The target is a secreted protein from Pseudomonadota: MIRLAHILVMAVVTSATSSIAERSQSPARLNTPDVCPDQPPEPEWMREMGPRDAHKRLLIQQIYRAESMQRIVEAQSCECATRYPPWDAAEAEYRDRYATGEYWDIVEATSESRRLANELRKIAKPICEAAGNW

The starting binder is a nanobody: QVQLQESGGGLVQAGGSLRLSCAKSGRSFVYLLVGWFRQAPGKEREFVAAISVVDDSTNYADSVKGRFTILRDKGMNTAYLQMNSLEPEDTAVYYCAASRNNSVAISEFLFWGQGTQVTVSS

This is the structural model for those sequences.
Amino acid sequence: MIRLAHILVMAVVTSATSSIAERSQSPARLNTPDVCPDQPPEPEWMREMGPRDAHKRLLIQQIYRAESMQRIVEAQSCECATRYPPWDAAEAEYRDRYATGEYWDIVEATSESRRLANELRKIAKPICEAAGNW
Amino acid sequence: QVQLQESGGGLVQAGGSLRLSCAKSGRSFVYLLVGWFRQAPGKEREFVAAISVVDDSTNYADSVKGRFTILRDKGMNTAYLQMNSLEPEDTAVYYCAASRNNSVAISEFLFWGQGTQVTVSS
Repeated sequence: MIRLAHILVMAVVTSATSSIAERSQSPARLNTPDVCPDQPPEPEWMREMGPRDAHKRLLIQQIYRAESMQRIVEAQSCECATRYPPWDAAEAEYRDRYATGEYWDIVEATSESRRLANELRKIAKPICEAAGNW
Repeated sequence: QVQLQESGGGLVQAGGSLRLSCAKSGRSFVYLLVGWFRQAPGKEREFVAAISVVDDSTNYADSVKGRFTILRDKGMNTAYLQMNSLEPEDTAVYYCAASRNNSVAISEFLFWGQGTQVTVSS
């Protein structure tokens, strides 16, 4: 028994009503312009990694994400070139620190890099939201 | 590979002041804590000061509290160390260092500069 589109449900709902105001009259951002059209693509060699190397690709992606958050925090601004740097530094960090690691070392490094990115995101997210680039 | 570069060291008389700067050099890296260590001749490298990137909280060694101030700036500089009321015992090579966590234990610092000499004469 449930919500909005799920009327069958009786009475247990949370917050079905909690978002009424936002949904009905909130001007949706239906027409958000392209904010950063020149994002550097993920390097070809990473996109070509097979399933055996998926954990390595994920690590490099988290290193890149952490670098993006760090740059925003350092700059106190969220310009496109700040948020979307070249991949070179993330590739180099992977090569220099992690490329010779065993599988579980790489998995643990991914968790560490995700944690770093999430800590920095607490500062970077408001900056980018104010700039319309989140 | 050196990823941090210190500047601002030199010779100064007791009671004087110096400001050290730390800048990224080479390729970029991610950190949560940046700080300063120093090594006097014949001594082990010791913690001086650190500042968090996330909340700007600071830590100081007891021997420098009230005399030294660590500051952050945006851009290429990661930190400054303002050193006032310098004493001959502050003579050392000063190293900028960065860590991926908030511990000031020297073993947690992964990124280091080459050091800058500070000499305080009587």

The site is helical and mixes acidic residues (E67, E74, E93, D96, E112, E119) with arginines (R71, R97, R115) and nonpolar residues (A66, L116, L120, I123). The nanobody meets it mainly through its CDR1 and CDR3 loops. Numbering runs sequentially along each chain, not by an antibody scheme.

All structures and binding effects here are model predictions, not experimental findings. Each trial makes swaps in the binder and is compared with the reference, the best design so far.

Trial 1. True or false: is the Y31R, V53L, R100E variant predicted to bind less tightly than the reference?

Result: True, far less tightly, and the swaps are dropped. In the reference, Y31 in CDR1 lies against target Q70, V53 in CDR2 grazes target V73 and L120, and R100 in CDR3 forms a salt bridge with target E93. A glutamate at 100 could repel E93, but the variant has no reliable modelled pose, so the cause stays uncertain.

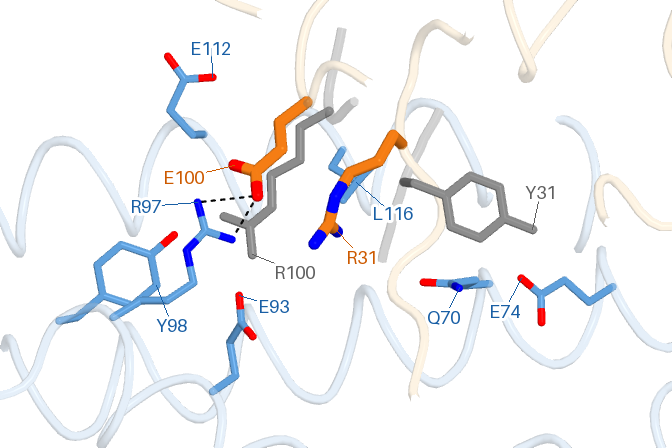
R100E and Y31R, old side chains gray and new ones orange, with target residues including Q70, E74, E93 and R97 in blue. Here and below, any dashes link polar atoms that lie close in one sampled model; the text counts only contacts that most of the models share.

Trial 2. What do Y31L, V54W and L110D do to predicted affinity?

Result: They reduce it sharply. Besides replacing the tyrosine, they put a bulky ring in CDR2, where V54 skims target E119 and I123, and an acid in CDR3, near target R97. The model cannot place this variant with confidence, so contacts offer no explanation.

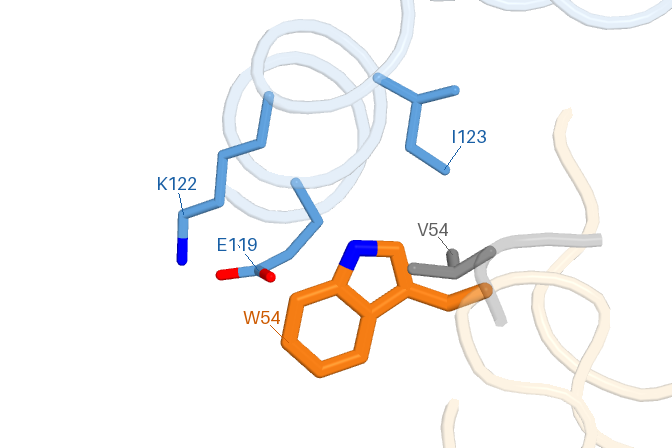
V54W beside target E119, K122 and I123.

Trial 3. Does Y31K leave predicted binding unchanged?

Result: No, it goes down. The lysine keeps the backbone hydrogen bond to target Q70 and gains a salt bridge with target E74, but loses the packing on Q70. The ring's fit seems to be worth more than the new charge pair.

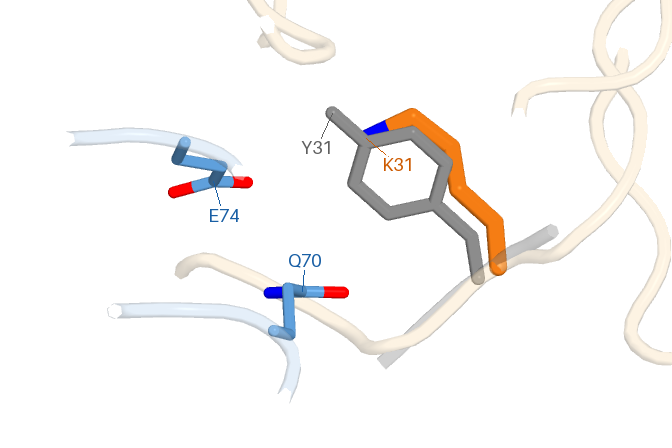
Y31K with target Q70 and E74.

Trial 4. Does the V30I, Y31S, R100K variant gain or lose predicted affinity?

Result: It loses a great deal. I30 in CDR1 touches the same target residues as valine, while the small S31 gives up packing on Q70. K100 still reaches target E93, Y98 and L116 but lacks the backbone hydrogen bond to R115. The losses at 31 and 100 could both matter.

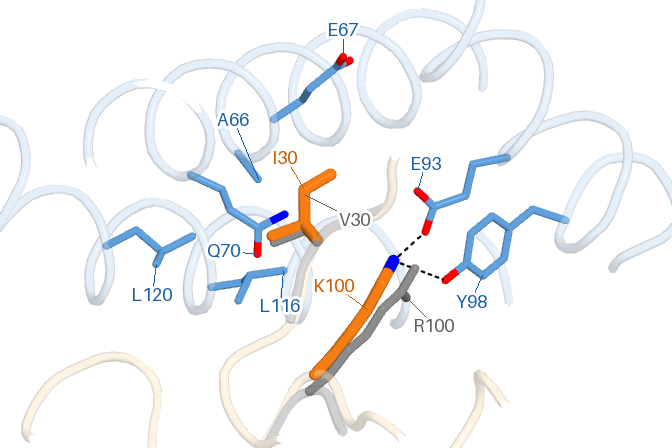
R100K and V30I among target A66, E67, Q70, E93, Y98 and L116.

Trial 5. Is the S28F, V53I variant predicted to improve on the reference?

Result: Yes, greatly, and it becomes the reference. S28 in CDR1 has no lasting contact, whereas F28 rests on target E67, Q70, R71 and A89. Even polar side chains have carbon stems on which a ring can lie. The longer I53 turns a glancing touch on target L120 into packing, so either swap may contribute.

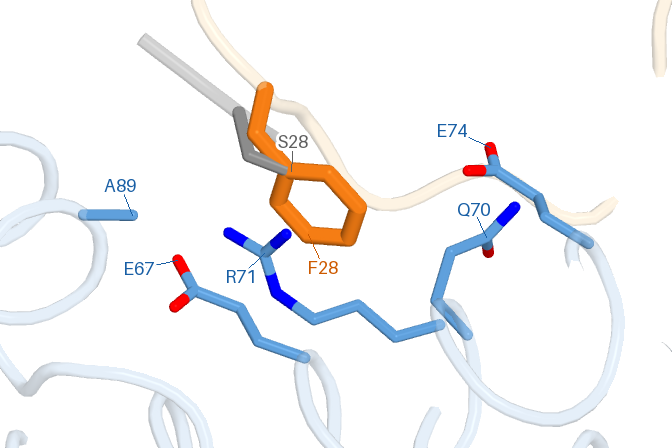
S28F with target E67, Q70, R71, E74 and A89.

Trial 6. Is F29L likely to gain or lose affinity?

Result: It is likely to lose affinity, so F29 stays. Either side chain at this CDR1 position only brushes target Q70, with leucine also brushing E74. Elsewhere, binder F28 gains packing on target E74 and binder R100 loses its hydrogen bond to target Y98, suggesting an indirect effect.

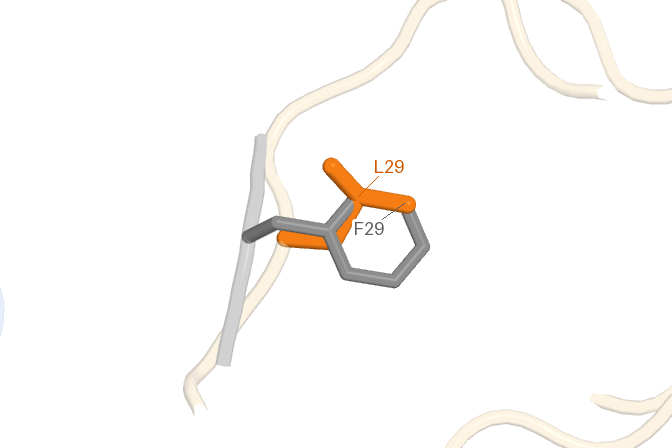
F29L, with no target residue near enough to be drawn.

Trial 7. True or false: is the R27M, F28H, V30L variant predicted to bind less tightly than the reference?

Result: True. Within CDR1, M27 packs on target A89 and A92 but cannot keep arginine's salt bridge with D96. H28 adds hydrogen bonds to target E67 and E74 while leaving A89, and L30 adds packing on E67. Binder R100 also slips off target R115 and L116. The gains apparently fail to cover the losses.

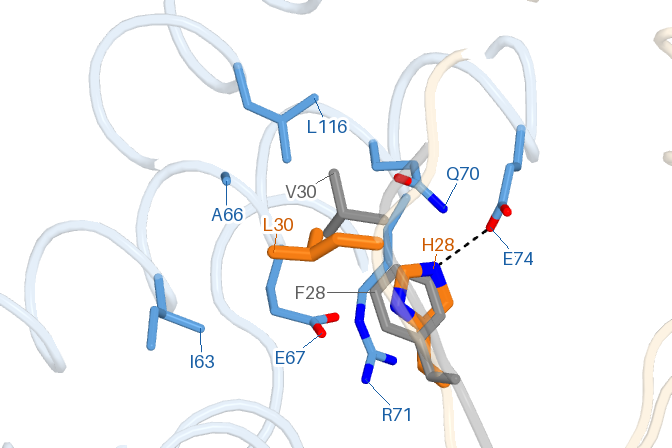
F28H and V30L with target A66, E67, Q70, R71, E74 and L116.

Trial 8. What do R27S and R100N do to predicted affinity?

Result: They lower it greatly. S27 loses contact with target A92 and D96. N100 holds on to target R115 and L116 but loses the salt bridge with E93 and the hydrogen bond to Y98. These short, neutral side chains probably leave the acidic patch poorly matched.

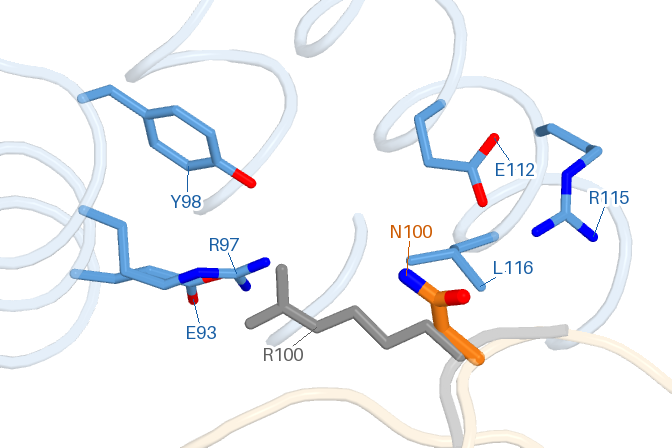
R100N with target E93, R97, Y98, R115 and L116.

Trial 9. Do R27K and V54Y leave predicted binding unchanged?

Result: No, it falls steeply. K27 keeps the salt bridge with target D96 but no longer packs on A92. Y54 retains valine's packing on target I123 and adds K122. These modest contact changes do not explain so large a drop.

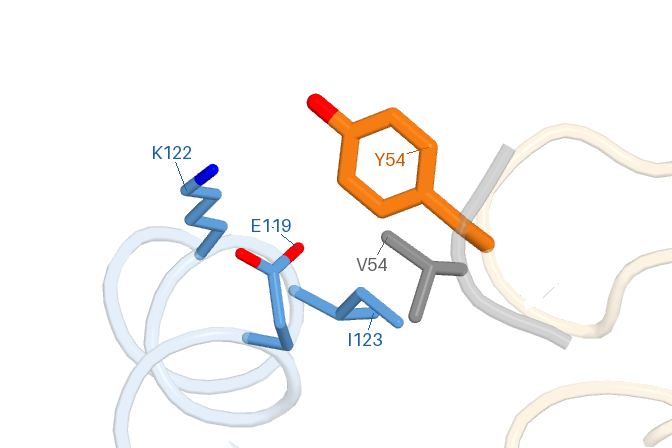
V54Y beside target E119, K122 and I123.

Trial 10. Does the R27N, R100L variant gain or lose predicted affinity?

Result: It loses heavily. N27 only skims target A92, and L100 keeps target R115 and L116 but cannot bond with E93 or Y98. As in trial 8, both arginine salt bridges vanish, suggesting that at least one is important.

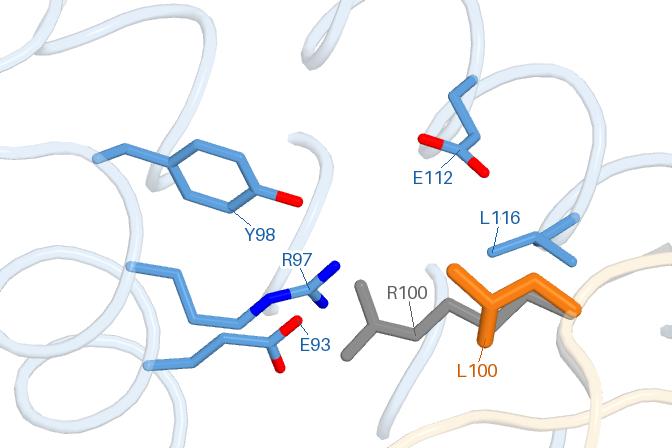
R100L with target E93, R97, Y98 and L116.

Trial 11. Is the F28S, S52D variant predicted to be an improvement?

Result: No, it is a large step backward. Serine surrenders the ring's packing on target E67, Q70, R71 and A89. Position 52 in CDR2 makes no lasting contact before or after, so the missing ring is the likelier cause, though a new charge can act indirectly.

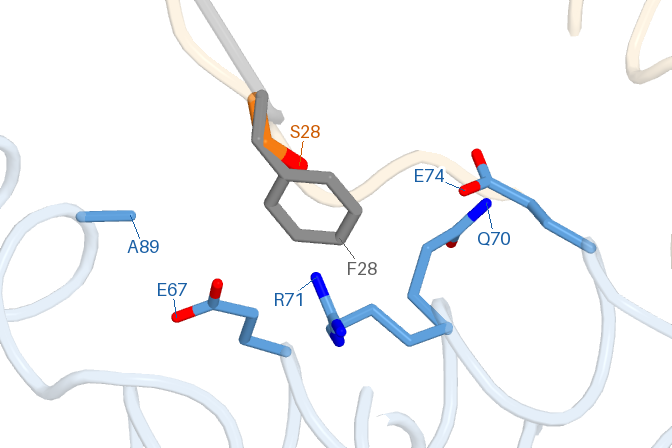
F28S with target E67, Q70, R71 and A89.

Trial 12. Is L32R likely to gain or lose affinity?

Result: It is likely to gain, and the swap joins the reference. In CDR1, leucine packs on target L116, E119 and L120, while arginine keeps only L116. The benefit may arise elsewhere: binder R27 gains a salt bridge with target E93 and contacts with A89. Binder R100 also moves away from the like charge of target R97, though it loses its bond to R115.

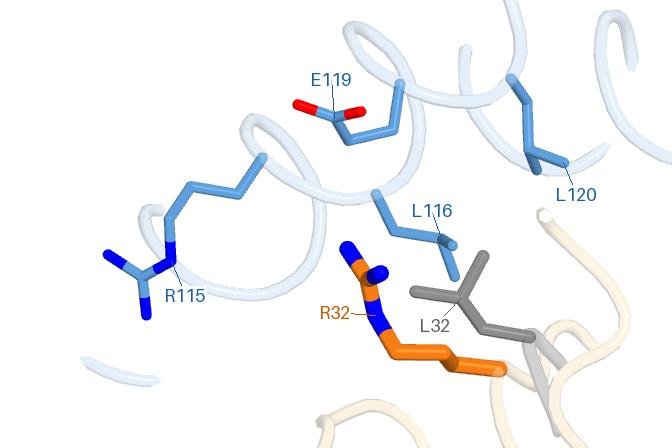
L32R with target R115, L116, E119 and L120.

Trial 13. True or false: is the R32Y, I53L, L110E variant predicted to bind less tightly than the reference?

Result: True, by a wide margin. Y32 still packs on target L116, and L53 adds V73 to its contacts with Q70 and L120. E110 trades packing and a backbone hydrogen bond for a salt bridge, all with target R97. Binder R100 and N101 lose hydrogen bonds to target Y98 and E112, hinting that CDR3 is displaced.

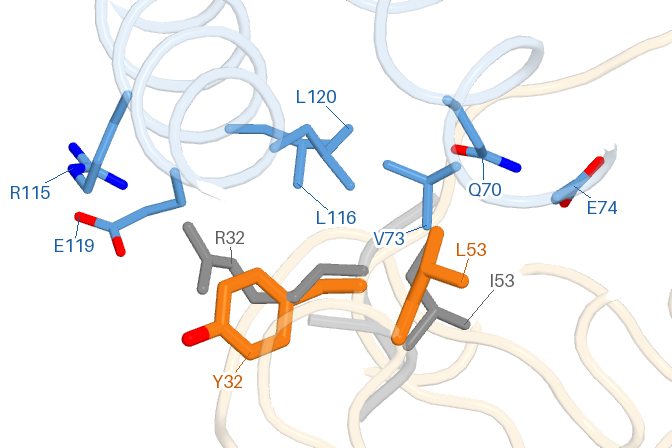
I53L and R32Y with target Q70, V73, L116, E119 and L120.

Trial 14. What does N101D do to predicted affinity?

Result: It reduces it. N101 in CDR3 packs on target E112 and hydrogen-bonds to it. Aspartate has nearly the same shape but loses both contacts and sets one negative charge beside another, the probable cause.

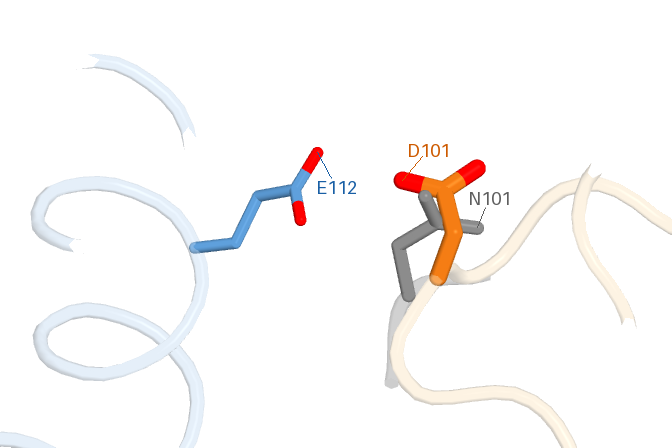
N101D beside target E112.

Trial 15. Do F29L, L110I and F111Y leave predicted binding unchanged?

Result: No, it goes up, and all three enter the reference. L29 and I110 preserve the existing contacts with target Q70 and R97, respectively. In CDR3, Y111 keeps phenylalanine's packing on target E93 and R97 and adds a hydrogen bond to E93. That bond may help, even as binder K24 loses its salt bridge with target E74, but no swap is isolated here. F29L, unfavorable alone in trial 6, is at least tolerated in this setting.

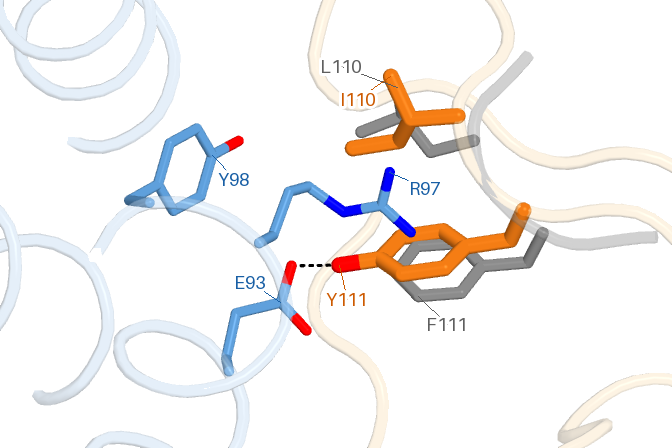
L110I and F111Y with target E93, R97 and Y98.

Trial 16. Does F28D gain or lose predicted affinity?

Result: It loses affinity. Aspartate forms a salt bridge with target R71, but sits near the like charge of E67 and gives up packing on E67, Q70 and R71. As at position 31, a charge pair seems a poor exchange for a ring.

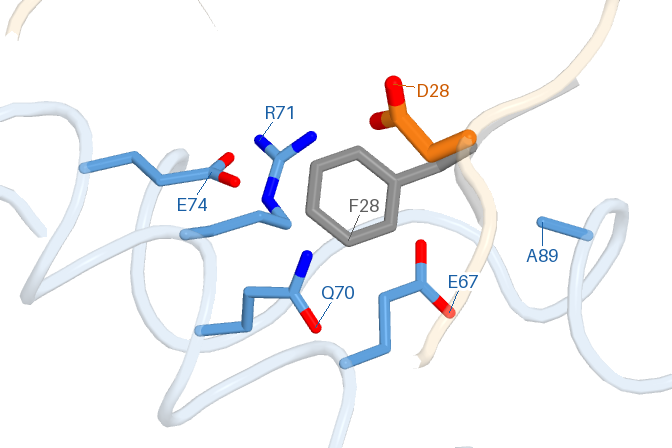
F28D with target E67, Q70, R71 and E74.

Trial 17. Is L29N predicted to improve on the reference?

Result: No, it is far worse. The backbone hydrogen bond to target Q70 survives, and small packing gains and losses elsewhere explain little. Since phenylalanine and leucine each serve in a reference, a nonpolar side chain here may support the shape of CDR1.

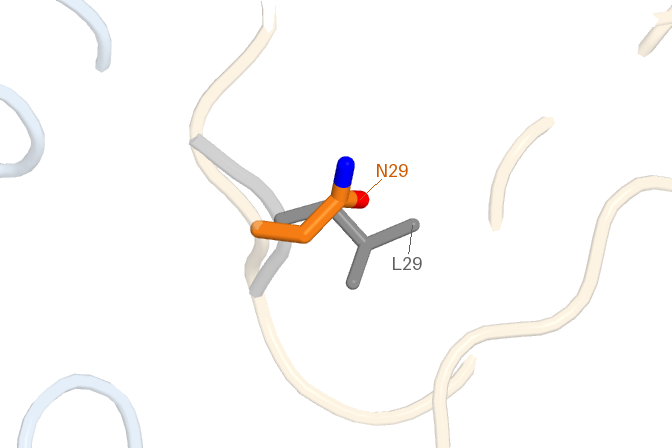
L29N, with no target residue near enough to be drawn.

The best design is that of trial 15, carrying S28F, F29L, L32R, V53I, L110I and F111Y. It has a confidently modelled interface and is predicted to bind far better than the start.

Its sequence is: QVQLQESGGGLVQAGGSLRLSCAKSGRFLVYRLVGWFRQAPGKEREFVAAISIVDDSTNYADSVKGRFTILRDKGMNTAYLQMNSLEPEDTAVYYCAASRNNSVAISEFIYWGQGTQVTVSS

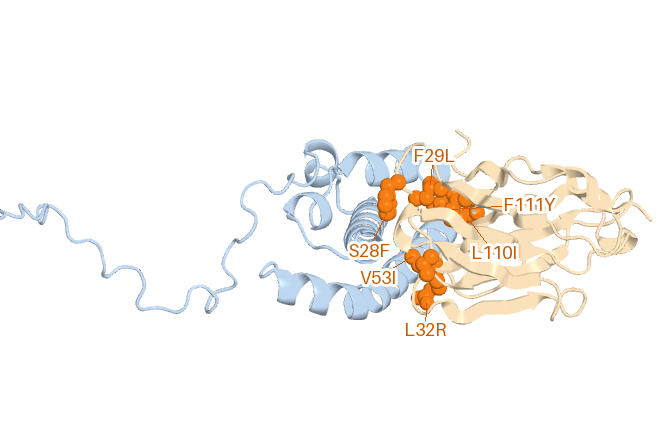
The final complex, target pale blue and binder pale orange, with side chains that differ from the start as orange spheres.

Against this target, the predictions favor a binder with aromatic rings at 28 and 31, packed around target Q70, and a nonpolar residue at 29. They favor arginines at 27 and 100 facing target D96 and E93, although these are only ever replaced alongside other swaps. Arginine also beats leucine at 32, perhaps indirectly, and neutral asparagine at 101 suits target E112. With less direct evidence, they favor branched nonpolar residues at 30, 53, 54 and 110, and a tyrosine at 111 bonded to target E93.

They argue against trading ring packing for a salt bridge, putting an acid beside target E67 or E112, making position 29 polar, or removing both arginines at 27 and 100.